Scientist: The target is an HTH merR-type domain-containing protein from Bacillota, and the binder is a 65-residue minibinder.

Target sequence: MANQQTSQRYSISHFAQLVGLSIDTLRYYEKEGLITPARNQQNQRVYTEKDRNWLAFILRLKQTGMPINEIKIYTKLRYQGEETVHERLELLYHQQEALEKQRQEIDDHLLFLAEKIKIYKKMIDME

Starting design: NVMTLDEARALRRAMTEDEFLQFLYAYSEAVFDSGVFGDDDEFDAMFDAILEATGLTDEEFAANQ

Structure prediction before any mutation:
Amino acid sequence: MANQQTSQRYSISHFAQLVGLSIDTLRYYEKEGLITPARNQQNQRVYTEKDRNWLAFILRLKQTGMPINEIKIYTKLRYQGEETVHERLELLYHQQEALEKQRQEIDDHLLFLAEKIKIYKKMIDME
Amino acid sequence: NVMTLDEARALRRAMTEDEFLQFLYAYSEAVFDSGVFGDDDEFDAMFDAILEATGLTDEEFAANQ
């Protein structure tokens, strides 16, 4: 590995471009407590590879449909350290259960449609 | 360089919400890249004031990107 994680520093503009978000979305995430970049002597945000990896993780959680309020709780627990691993796991289980219920509902809808489609295909074949 | 709050209000009235949001996205990037604010708290305060003056929340502005 040619570069260490701490040797890569990004302004909010460059970080936004790197992760495919706007400056405004990054400011919003910071206000919500999802990410907390350091500040340099000029009071400008400085993002690192640690911030990039963390952001990738919370964006993946968001893609599962996890509500932003739950992601905020997860982030706060993460800052408290390894003593909160059990609570963080419970949040992930809660989201997993929600997705399993949604999957079951989709499967039920597909079964209903498949039966109806079969009927109409038979009608067309009889013409 | 940096538009006044009255100019922001006038633009908000002159455009659809969608057009205004697209303008603000480009404006935010352009103002940051210009370096007119060397302090990120000053940049933030300017944008917070624009959003308040034009009736937008951070969530409305950020969530459409």
């Amino acid at each position: 590995m040619a570069n260490q994680q701490t040797s890569q520093r990004y302004s909010i503009s460059h970080f936004a471009q790197l992760v495919g978000l706007s400056i405004d979305t990054l400011r919003y995430y910071e206000k919500e407590g999802l990410i907390t970049p350091a500040r340099n002597q000029q009071n400008q945000r400085v993002y690192t590879e640690k911030d990039r990896n963390w952001l990738a993780f919370i964006l993946r959680l968001k893609q599962t449909g996890m509500p932003i309020n739950e992601i905020k709780i997860y982030t706060k627990l993460r800052y408290q350290g390894e003593e909160t691993v059990h609570e963080r796991l419970e949040l992930l289980y809660h989201q997993q259960e929600a997705l399993e219920k949604q999957r079951q509902e989709i499967d039920d809808h597909l079964l209903f449609l498949a039966e109806k489609i079969k009927i109409y295909k038979k009608m067309i074949d009889m013409e | 360089n940096v538009m006044t709050l009255d100019e922001a209000r006038a633009l908000r009235r002159a455009m659809t919400e969608d057009e205004f949001l697209q303008f603000l996205y480009a404006y935010s990037e352009a103002v940051f890249d210009s370096g007119v604010f060397g302090d990120d708290d000053e940049f933030d305060a300017m944008f917070d004031a624009i959003l308040e003056a034009t009736g937008l929340t951070d969530e409305e502005f950020a969530a459409n990107q």

How does the binder sit?

Colleague: The structures and every change in binding come from computation, not measurement. Binder helix 2 rests Phe32 against target Ile12, Ser13 and Ile23. A loop and helix 3 then present acidic side chains: binder Asp40, Asp41, Asp44 and Asp48 face a basic surface formed by target Arg27, Lys31, Arg39 and Arg45. Binder helix 4 lies along target Asp24, Thr25, Tyr28 and Lys31.

Scientist: The first round changes the binder by F32Y+D39E+D40F. What happens to predicted affinity?

Colleague: It falls sharply. In the starting design, binder Phe32 covers a largely nonpolar patch, and binder Asp39 hydrogen-bonds to target Asn43. Binder Asp40 engages target Asn43, Gln44 and Arg45, forming a salt bridge with the arginine. The variant has no reliable pose. Losing that charge pair could matter, but this round cannot separate the substitutions.

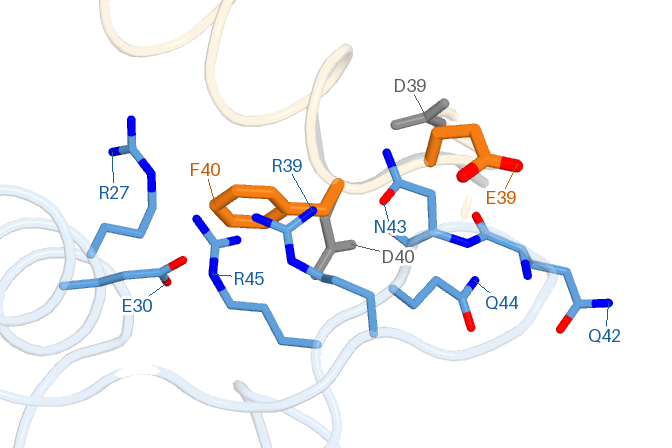
D40F and D39E are overlaid on the earlier pose near target Asn43, Gln44 and Arg45, with old side chains gray, new ones orange and target residues blue. Throughout, dashed lines are the polar contacts of just the one model drawn; the text counts only contacts that most of the models share.

Scientist: Does S28L make the binder stick better?

Colleague: No, predicted binding stays roughly where it was. Binder Ser28 hydrogen-bonds to target Asp24, whereas leucine finds no lasting partner. Elsewhere, binder Phe47 settles against target Asp24 and Arg27, which may offset the loss. The starting design remains the running best.

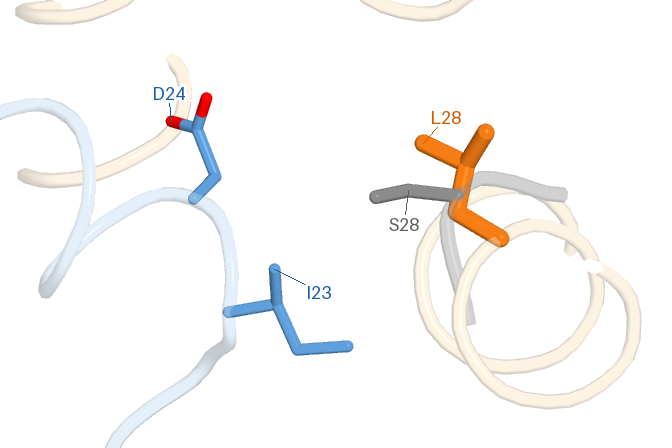
S28L is shown with target Ile23 and Asp24.

Scientist: Does D44Y improve complementarity at the interface?

Colleague: No, modelled binding worsens greatly. Binder Asp44 lies against target Arg27 and forms salt bridges with it and Arg45. With tyrosine, the binder cannot be placed with confidence. A neutral ring presumably cannot replace a compact carboxylate shared between arginines.

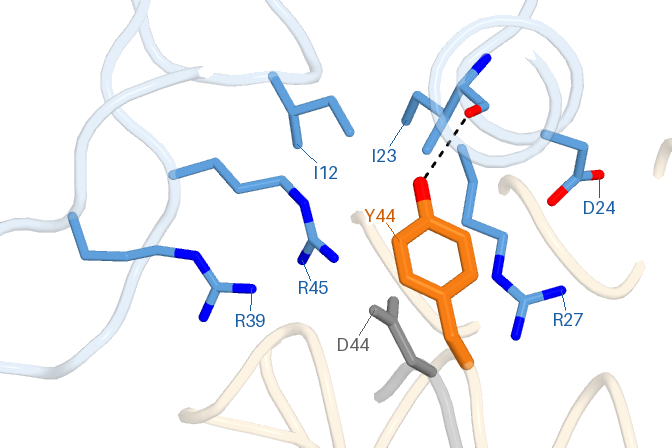
D44Y is shown with target Ile23, Arg27 and Arg45.

Scientist: Does the D40Q variant hold on more tightly?

Colleague: Seemingly not; its predicted grip loosens drastically. Binder Asp40 makes a backbone-to-backbone hydrogen bond with target Asn43, touches Gln44, and engages both the backbone and the charged side chain of Arg45. The glutamine variant has no dependable pose. Glutamine can still hydrogen-bond, so the likely requirement is aspartate's charge, its short reach, or both.

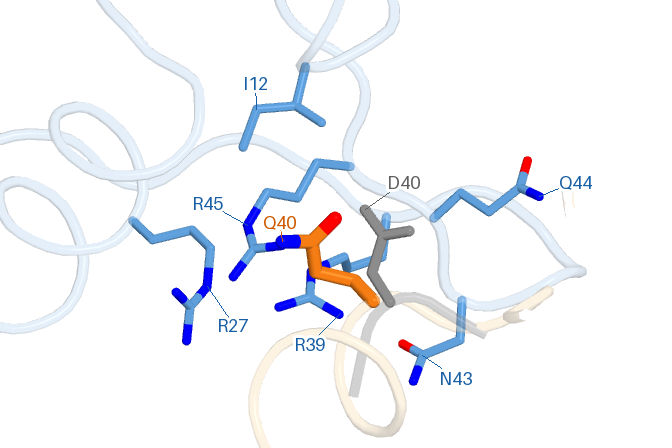
D40Q is overlaid on the earlier pose near target Asn43, Gln44 and Arg45.

Scientist: Is the effect of D41Y+F43Q+F47D on affinity positive, negative or null?

Colleague: Strongly negative, by prediction. Binder Asp41 pairs with target Arg39 and hydrogen-bonds to Asn43. Binder Phe43 leans on target Ile23 and Arg27, while binder Phe47 only grazes target Asp24 and Arg27. No convincing complex emerges for the variant. It gives up a charge pair and aromatic packing together, so the blame cannot be assigned.

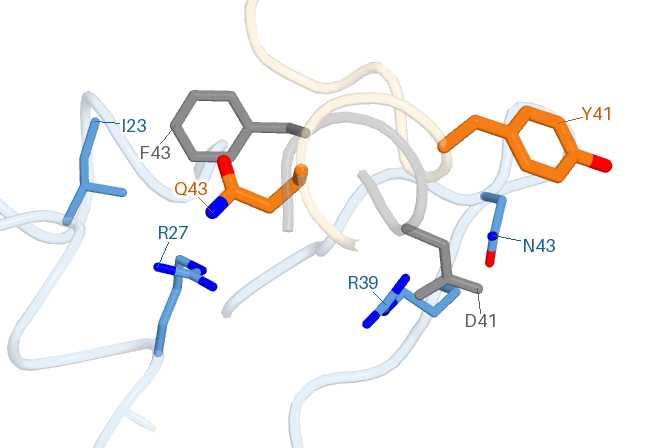
D41Y and F43Q are overlaid on the earlier pose near target Ile23, Arg27, Arg39 and Asn43.

Scientist: How does predicted affinity respond to D58Q?

Colleague: It holds steady. Binder Asp58 forms a salt bridge with target Lys31, while glutamine rests on target Tyr28 instead. Binder Asp48 also loses its bridge to that lysine. Either those charge pairs contribute little or the new packing compensates. The substitution is not kept.

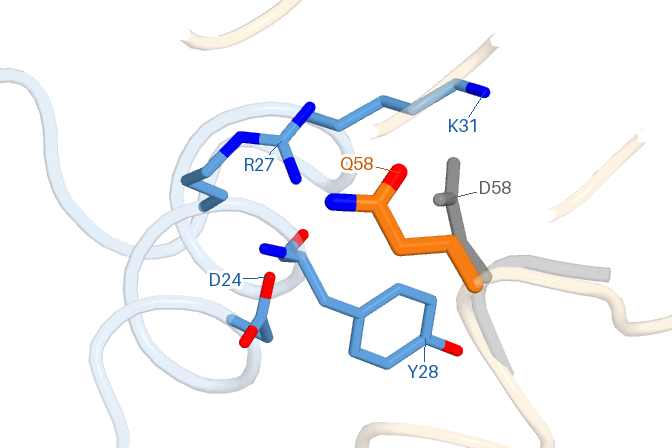
D58Q is shown with target Tyr28 and Lys31.

Scientist: Would D58L make it stick better?

Colleague: Yes, it improves predicted binding. Binder Leu58 gives up the salt bridge to target Lys31 and nestles against target Asp24, Arg27 and Tyr28. Binder Phe47 and Ala62 also gain packing, on target Asp24 and Thr25 respectively. Leucine's branched, nonpolar shape probably suits the tyrosine ring and the carbon portions of the charged side chains. This variant becomes the running best.

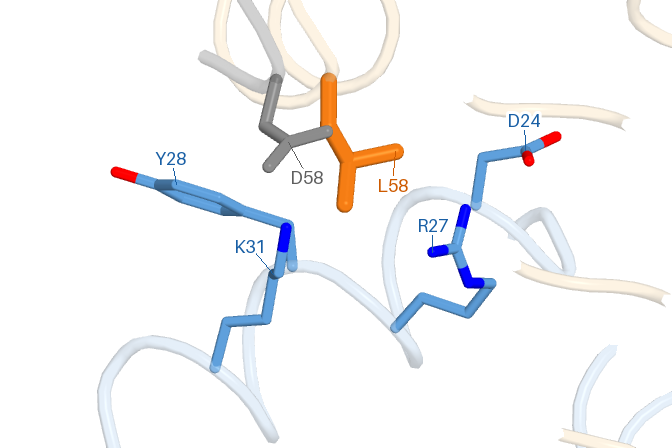
D58L is shown with target Asp24, Arg27, Tyr28 and Lys31.

Scientist: On that background, does D44N give a better fit?

Colleague: No, computed binding is far worse. Binder Asp44 bridges target Arg27 and Arg45, and asparagine leaves the pose unresolved. Because asparagine is nearly the same size but neutral, this points to a need for the negative charge.

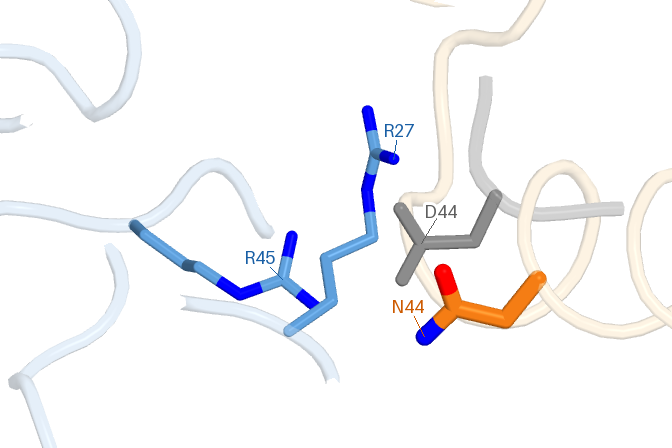
D44N is shown with target Arg27 and Arg45.

Scientist: Does D33L+D39I+D40E tighten the hold?

Colleague: Seemingly not; the modelled grip is much looser. Binder Asp33 and Asp39 hydrogen-bond to target Ser13 and Asn43 respectively, which nonpolar side chains cannot do. Glutamate keeps binder Asp40's charge but may overshoot its niche beside target Arg45. With no trustworthy pose, any of these could be responsible.

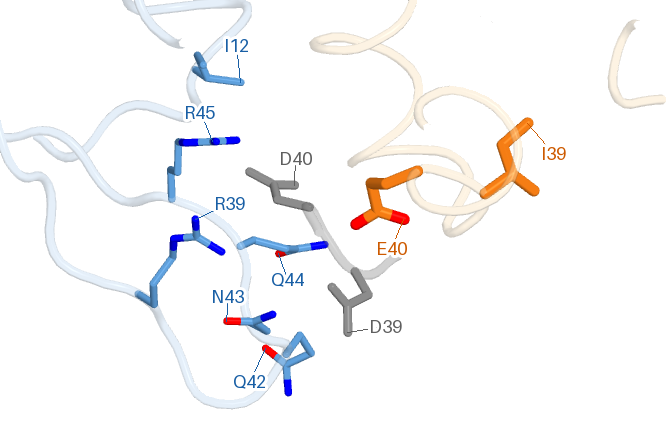
D40E and D39I are overlaid on the earlier pose near target Asn43, Gln44 and Arg45.

Scientist: Is L58M positive, negative or null for affinity?

Colleague: Negative, in the prediction. Methionine keeps leucine's contacts with target Arg27 and Tyr28 but misses Asp24. Binder Phe47 also leaves that aspartate, and binder Glu29 loses a hydrogen bond to target Gln17. Gains elsewhere, including binder Asp48 pairing again with target Lys31, apparently fall short. Shape seems to matter here beyond nonpolar character, and binder Leu58 stays.

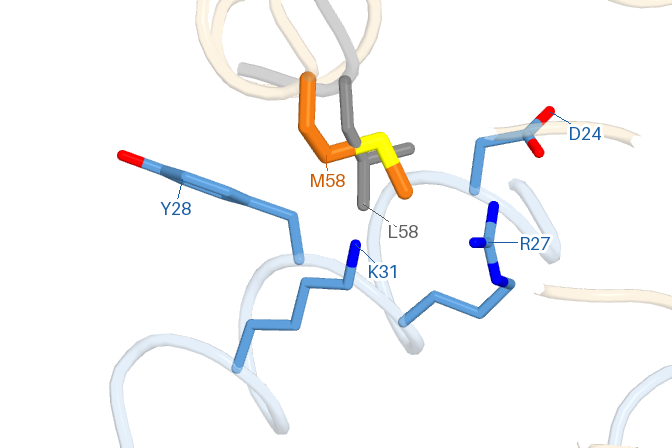
L58M is shown with target Asp24, Arg27 and Tyr28.

Scientist: What does L56F do to predicted affinity?

Colleague: It stays about level. Binder Leu56 sits in a loop, and neither it nor phenylalanine keeps in contact with the target. The larger side chain seems to have nothing to offer the interface from there, so leucine remains.

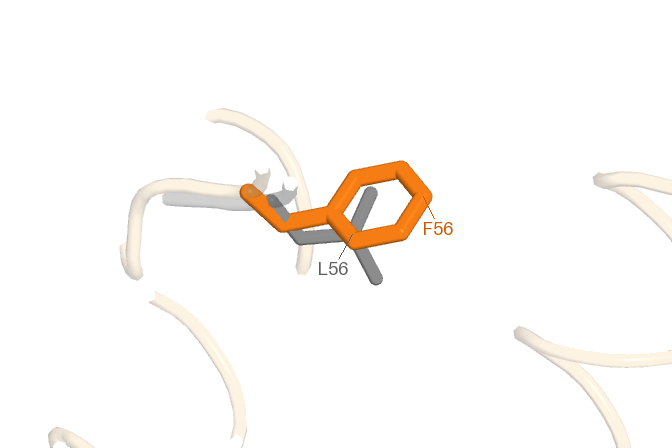
L56F is shown with no target residue close enough to draw.

Scientist: Does D48L help the binder stick?

Colleague: No, it makes predicted binding much worse. In the running best, binder Asp48 on helix 3 forms a salt bridge with target Arg27. With leucine, the binder's placement becomes uncertain. Earlier rounds tolerate losing this aspartate's bridge to target Lys31, so the arginine is probably its important partner.

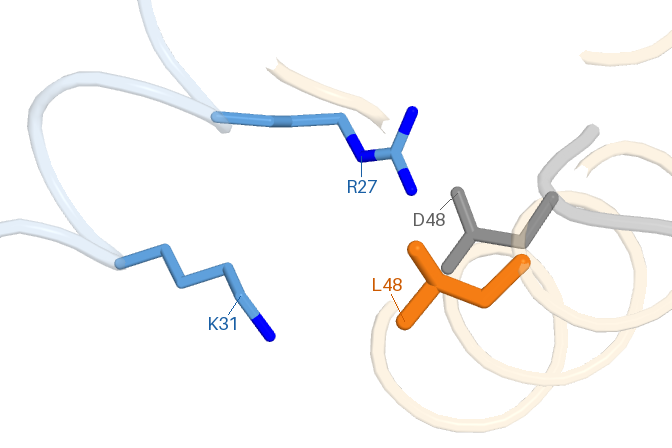
D48L is shown with target Arg27 and Lys31.

Scientist: Does D44E improve complementarity?

Colleague: No, modelled binding deteriorates severely. Glutamate retains the charge that binder Asp44 offers target Arg27 and Arg45, yet gives no reliable pose. Its extra methylene probably puts the carboxylate out of register with the arginines. Taken with the asparagine result, this suggests that both charge and length matter.

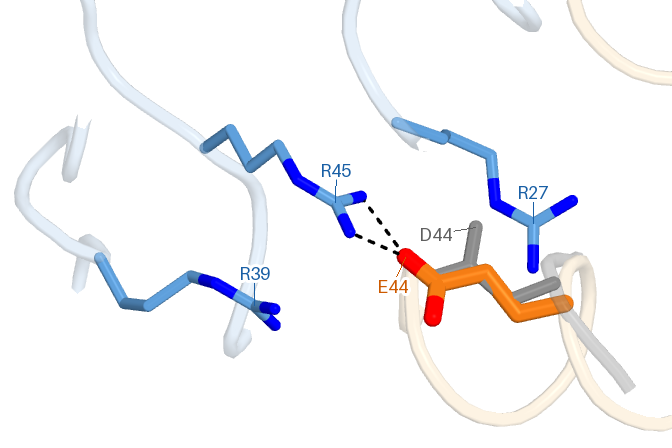
D44E is shown with target Arg27, Arg39 and Arg45.

Scientist: Does the D6E variant hold the target more tightly?

Colleague: Seemingly not; its predicted grip stays similar. Binder position 6 is on helix 1, where neither acid has a steady partner on the target. Binder Gln65 picks up a hydrogen bond to target Ser22 without evident benefit, and the running best is unchanged.

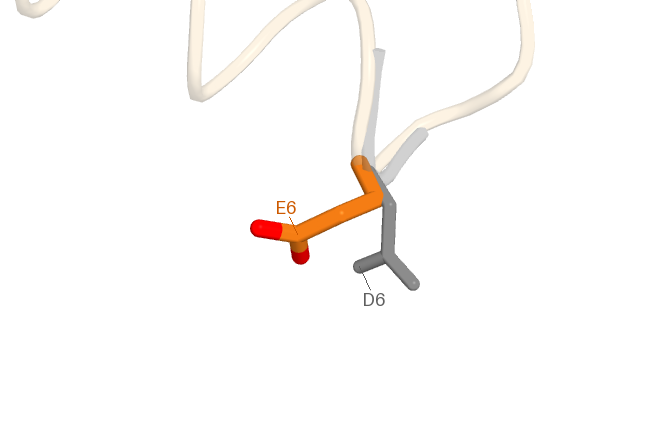
D6E is shown with no target residue near enough to include.

Scientist: Is the effect of F32Y alone positive, negative or null?

Colleague: Positive for predicted affinity. Binder Tyr32 covers target Ile12, Ser13 and Ile23 as phenylalanine does, but drops a contact with target Ser11. Packing on target Thr25 passes from binder Ala62 to Gln65. The new hydroxyl shows no hydrogen bond to the target, so the contacts do not explain the gain. The result does suggest that the first round's loss comes from D39E, D40F or both. F32Y joins D58L in the running best.

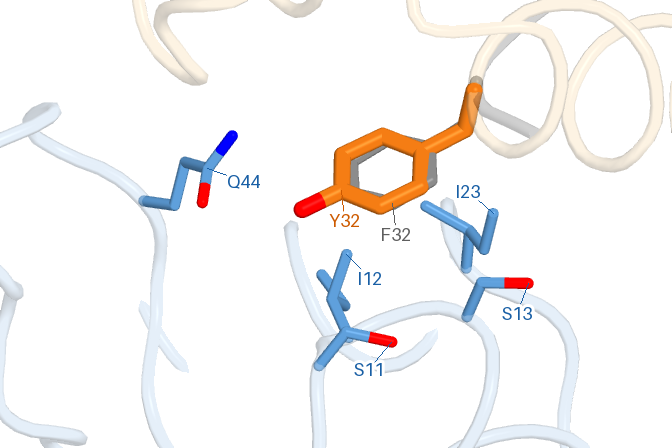
F32Y is shown with target Ser11, Ile12, Ser13 and Ile23.

Scientist: How does predicted affinity change with D44L?

Colleague: It drops steeply. Leucine cannot reproduce binder Asp44's salt bridges to target Arg27 and Arg45, and no credible pose remains. The same exchange helps at binder position 58, but here it probably leaves the arginines without a shared countercharge.

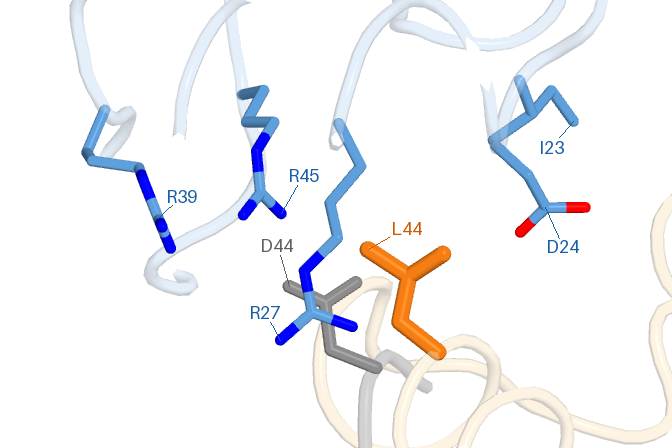
D44L is shown with target Ile23, Arg27 and Arg45.

Scientist: Does L21I+G38H+F61V make the binder stick better?

Colleague: Yes, computed binding improves. At binder position 21, on helix 2, neither side chain makes lasting target contact. In the loop, binder His38 preserves glycine's backbone hydrogen bond to target Gln44. On helix 4, binder Val61 touches target Asp24, as phenylalanine does. Nearby, binder Ala62 regains target Thr25, and binder Gln65 rests against and hydrogen-bonds to target Ser22. The binder's C-terminal end may sit more snugly, but no single substitution can take the credit. All three enter the running best.

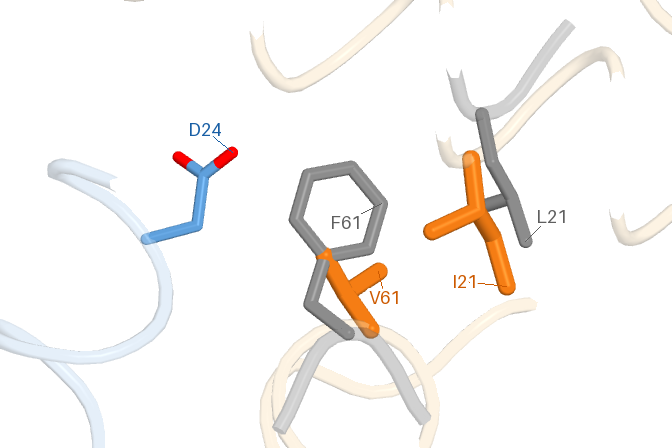
F61V and L21I are shown with target Asp24.

Scientist: Does F47Y improve the match between the surfaces?

Colleague: No, predicted binding is essentially unchanged. Binder Tyr47 keeps phenylalanine's packing on target Asp24 and adds a hydrogen bond, while binder Tyr25 also reaches that residue. The bond may only repay the cost of stripping water from the polar groups. Binder Phe47 is retained.

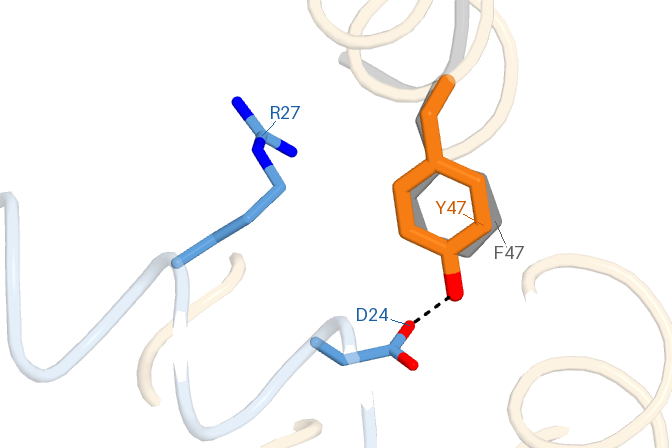
F47Y is shown with target Asp24 and Arg27.

Scientist: Does D40F+D48H+E59S give a firmer hold?

Colleague: Seemingly not; the expected grip weakens greatly. The variant removes the charges that pair binder Asp40 with target Arg45 and binder Asp48 with target Arg27. It also shortens binder Glu59, which lies against target Tyr28. No clear pose results. That agrees with the single substitutions at those aspartates, though the contribution of E59S is unknown.

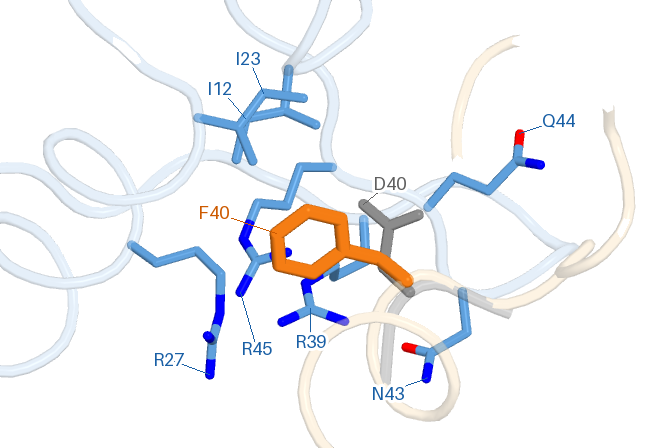
D40F is overlaid on the earlier pose near target Asn43, Gln44 and Arg45.

Scientist: Which design ranks best overall?

Colleague: The one carrying L21I+F32Y+G38H+D58L+F61V, which is predicted to bind far better than the start and has a confidently modelled interface.

Final sequence: NVMTLDEARALRRAMTEDEFIQFLYAYSEAVYDSGVFHDDDEFDAMFDAILEATGLTLEEVAANQ

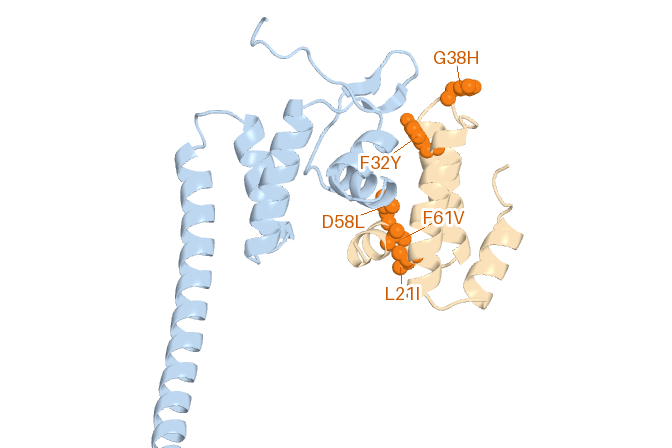
The whole final complex is shown with the target pale blue, the binder pale orange and side chains that differ from the start as orange spheres.

Scientist: So what does this target want from a binder?

Colleague: The predictions favor aspartates at binder positions 40, 44 and 48, facing target Arg45 and Arg27. The evidence is fullest at binder position 44, where even asparagine and glutamate fare badly. Binder Asp33, Asp39, Asp41 and Phe43 also make contacts worth preserving, although no round isolates their importance.

On either side of that acidic center, the predictions favor well-fitted packing: tyrosine at binder position 32, over target Ile12, Ser13 and Ile23, and leucine at binder position 58, against target Asp24, Arg27 and Tyr28. Binder Ile21, His38 and Val61 are supported only as a set.

Little is expected from the substitutions at binder positions 6, 28 and 56, or from an extra hydrogen bond to target Asp24. The changes to avoid are replacing binder Leu58 with methionine, lengthening binder Asp44, and removing the charge from binder Asp40, Asp44 or Asp48.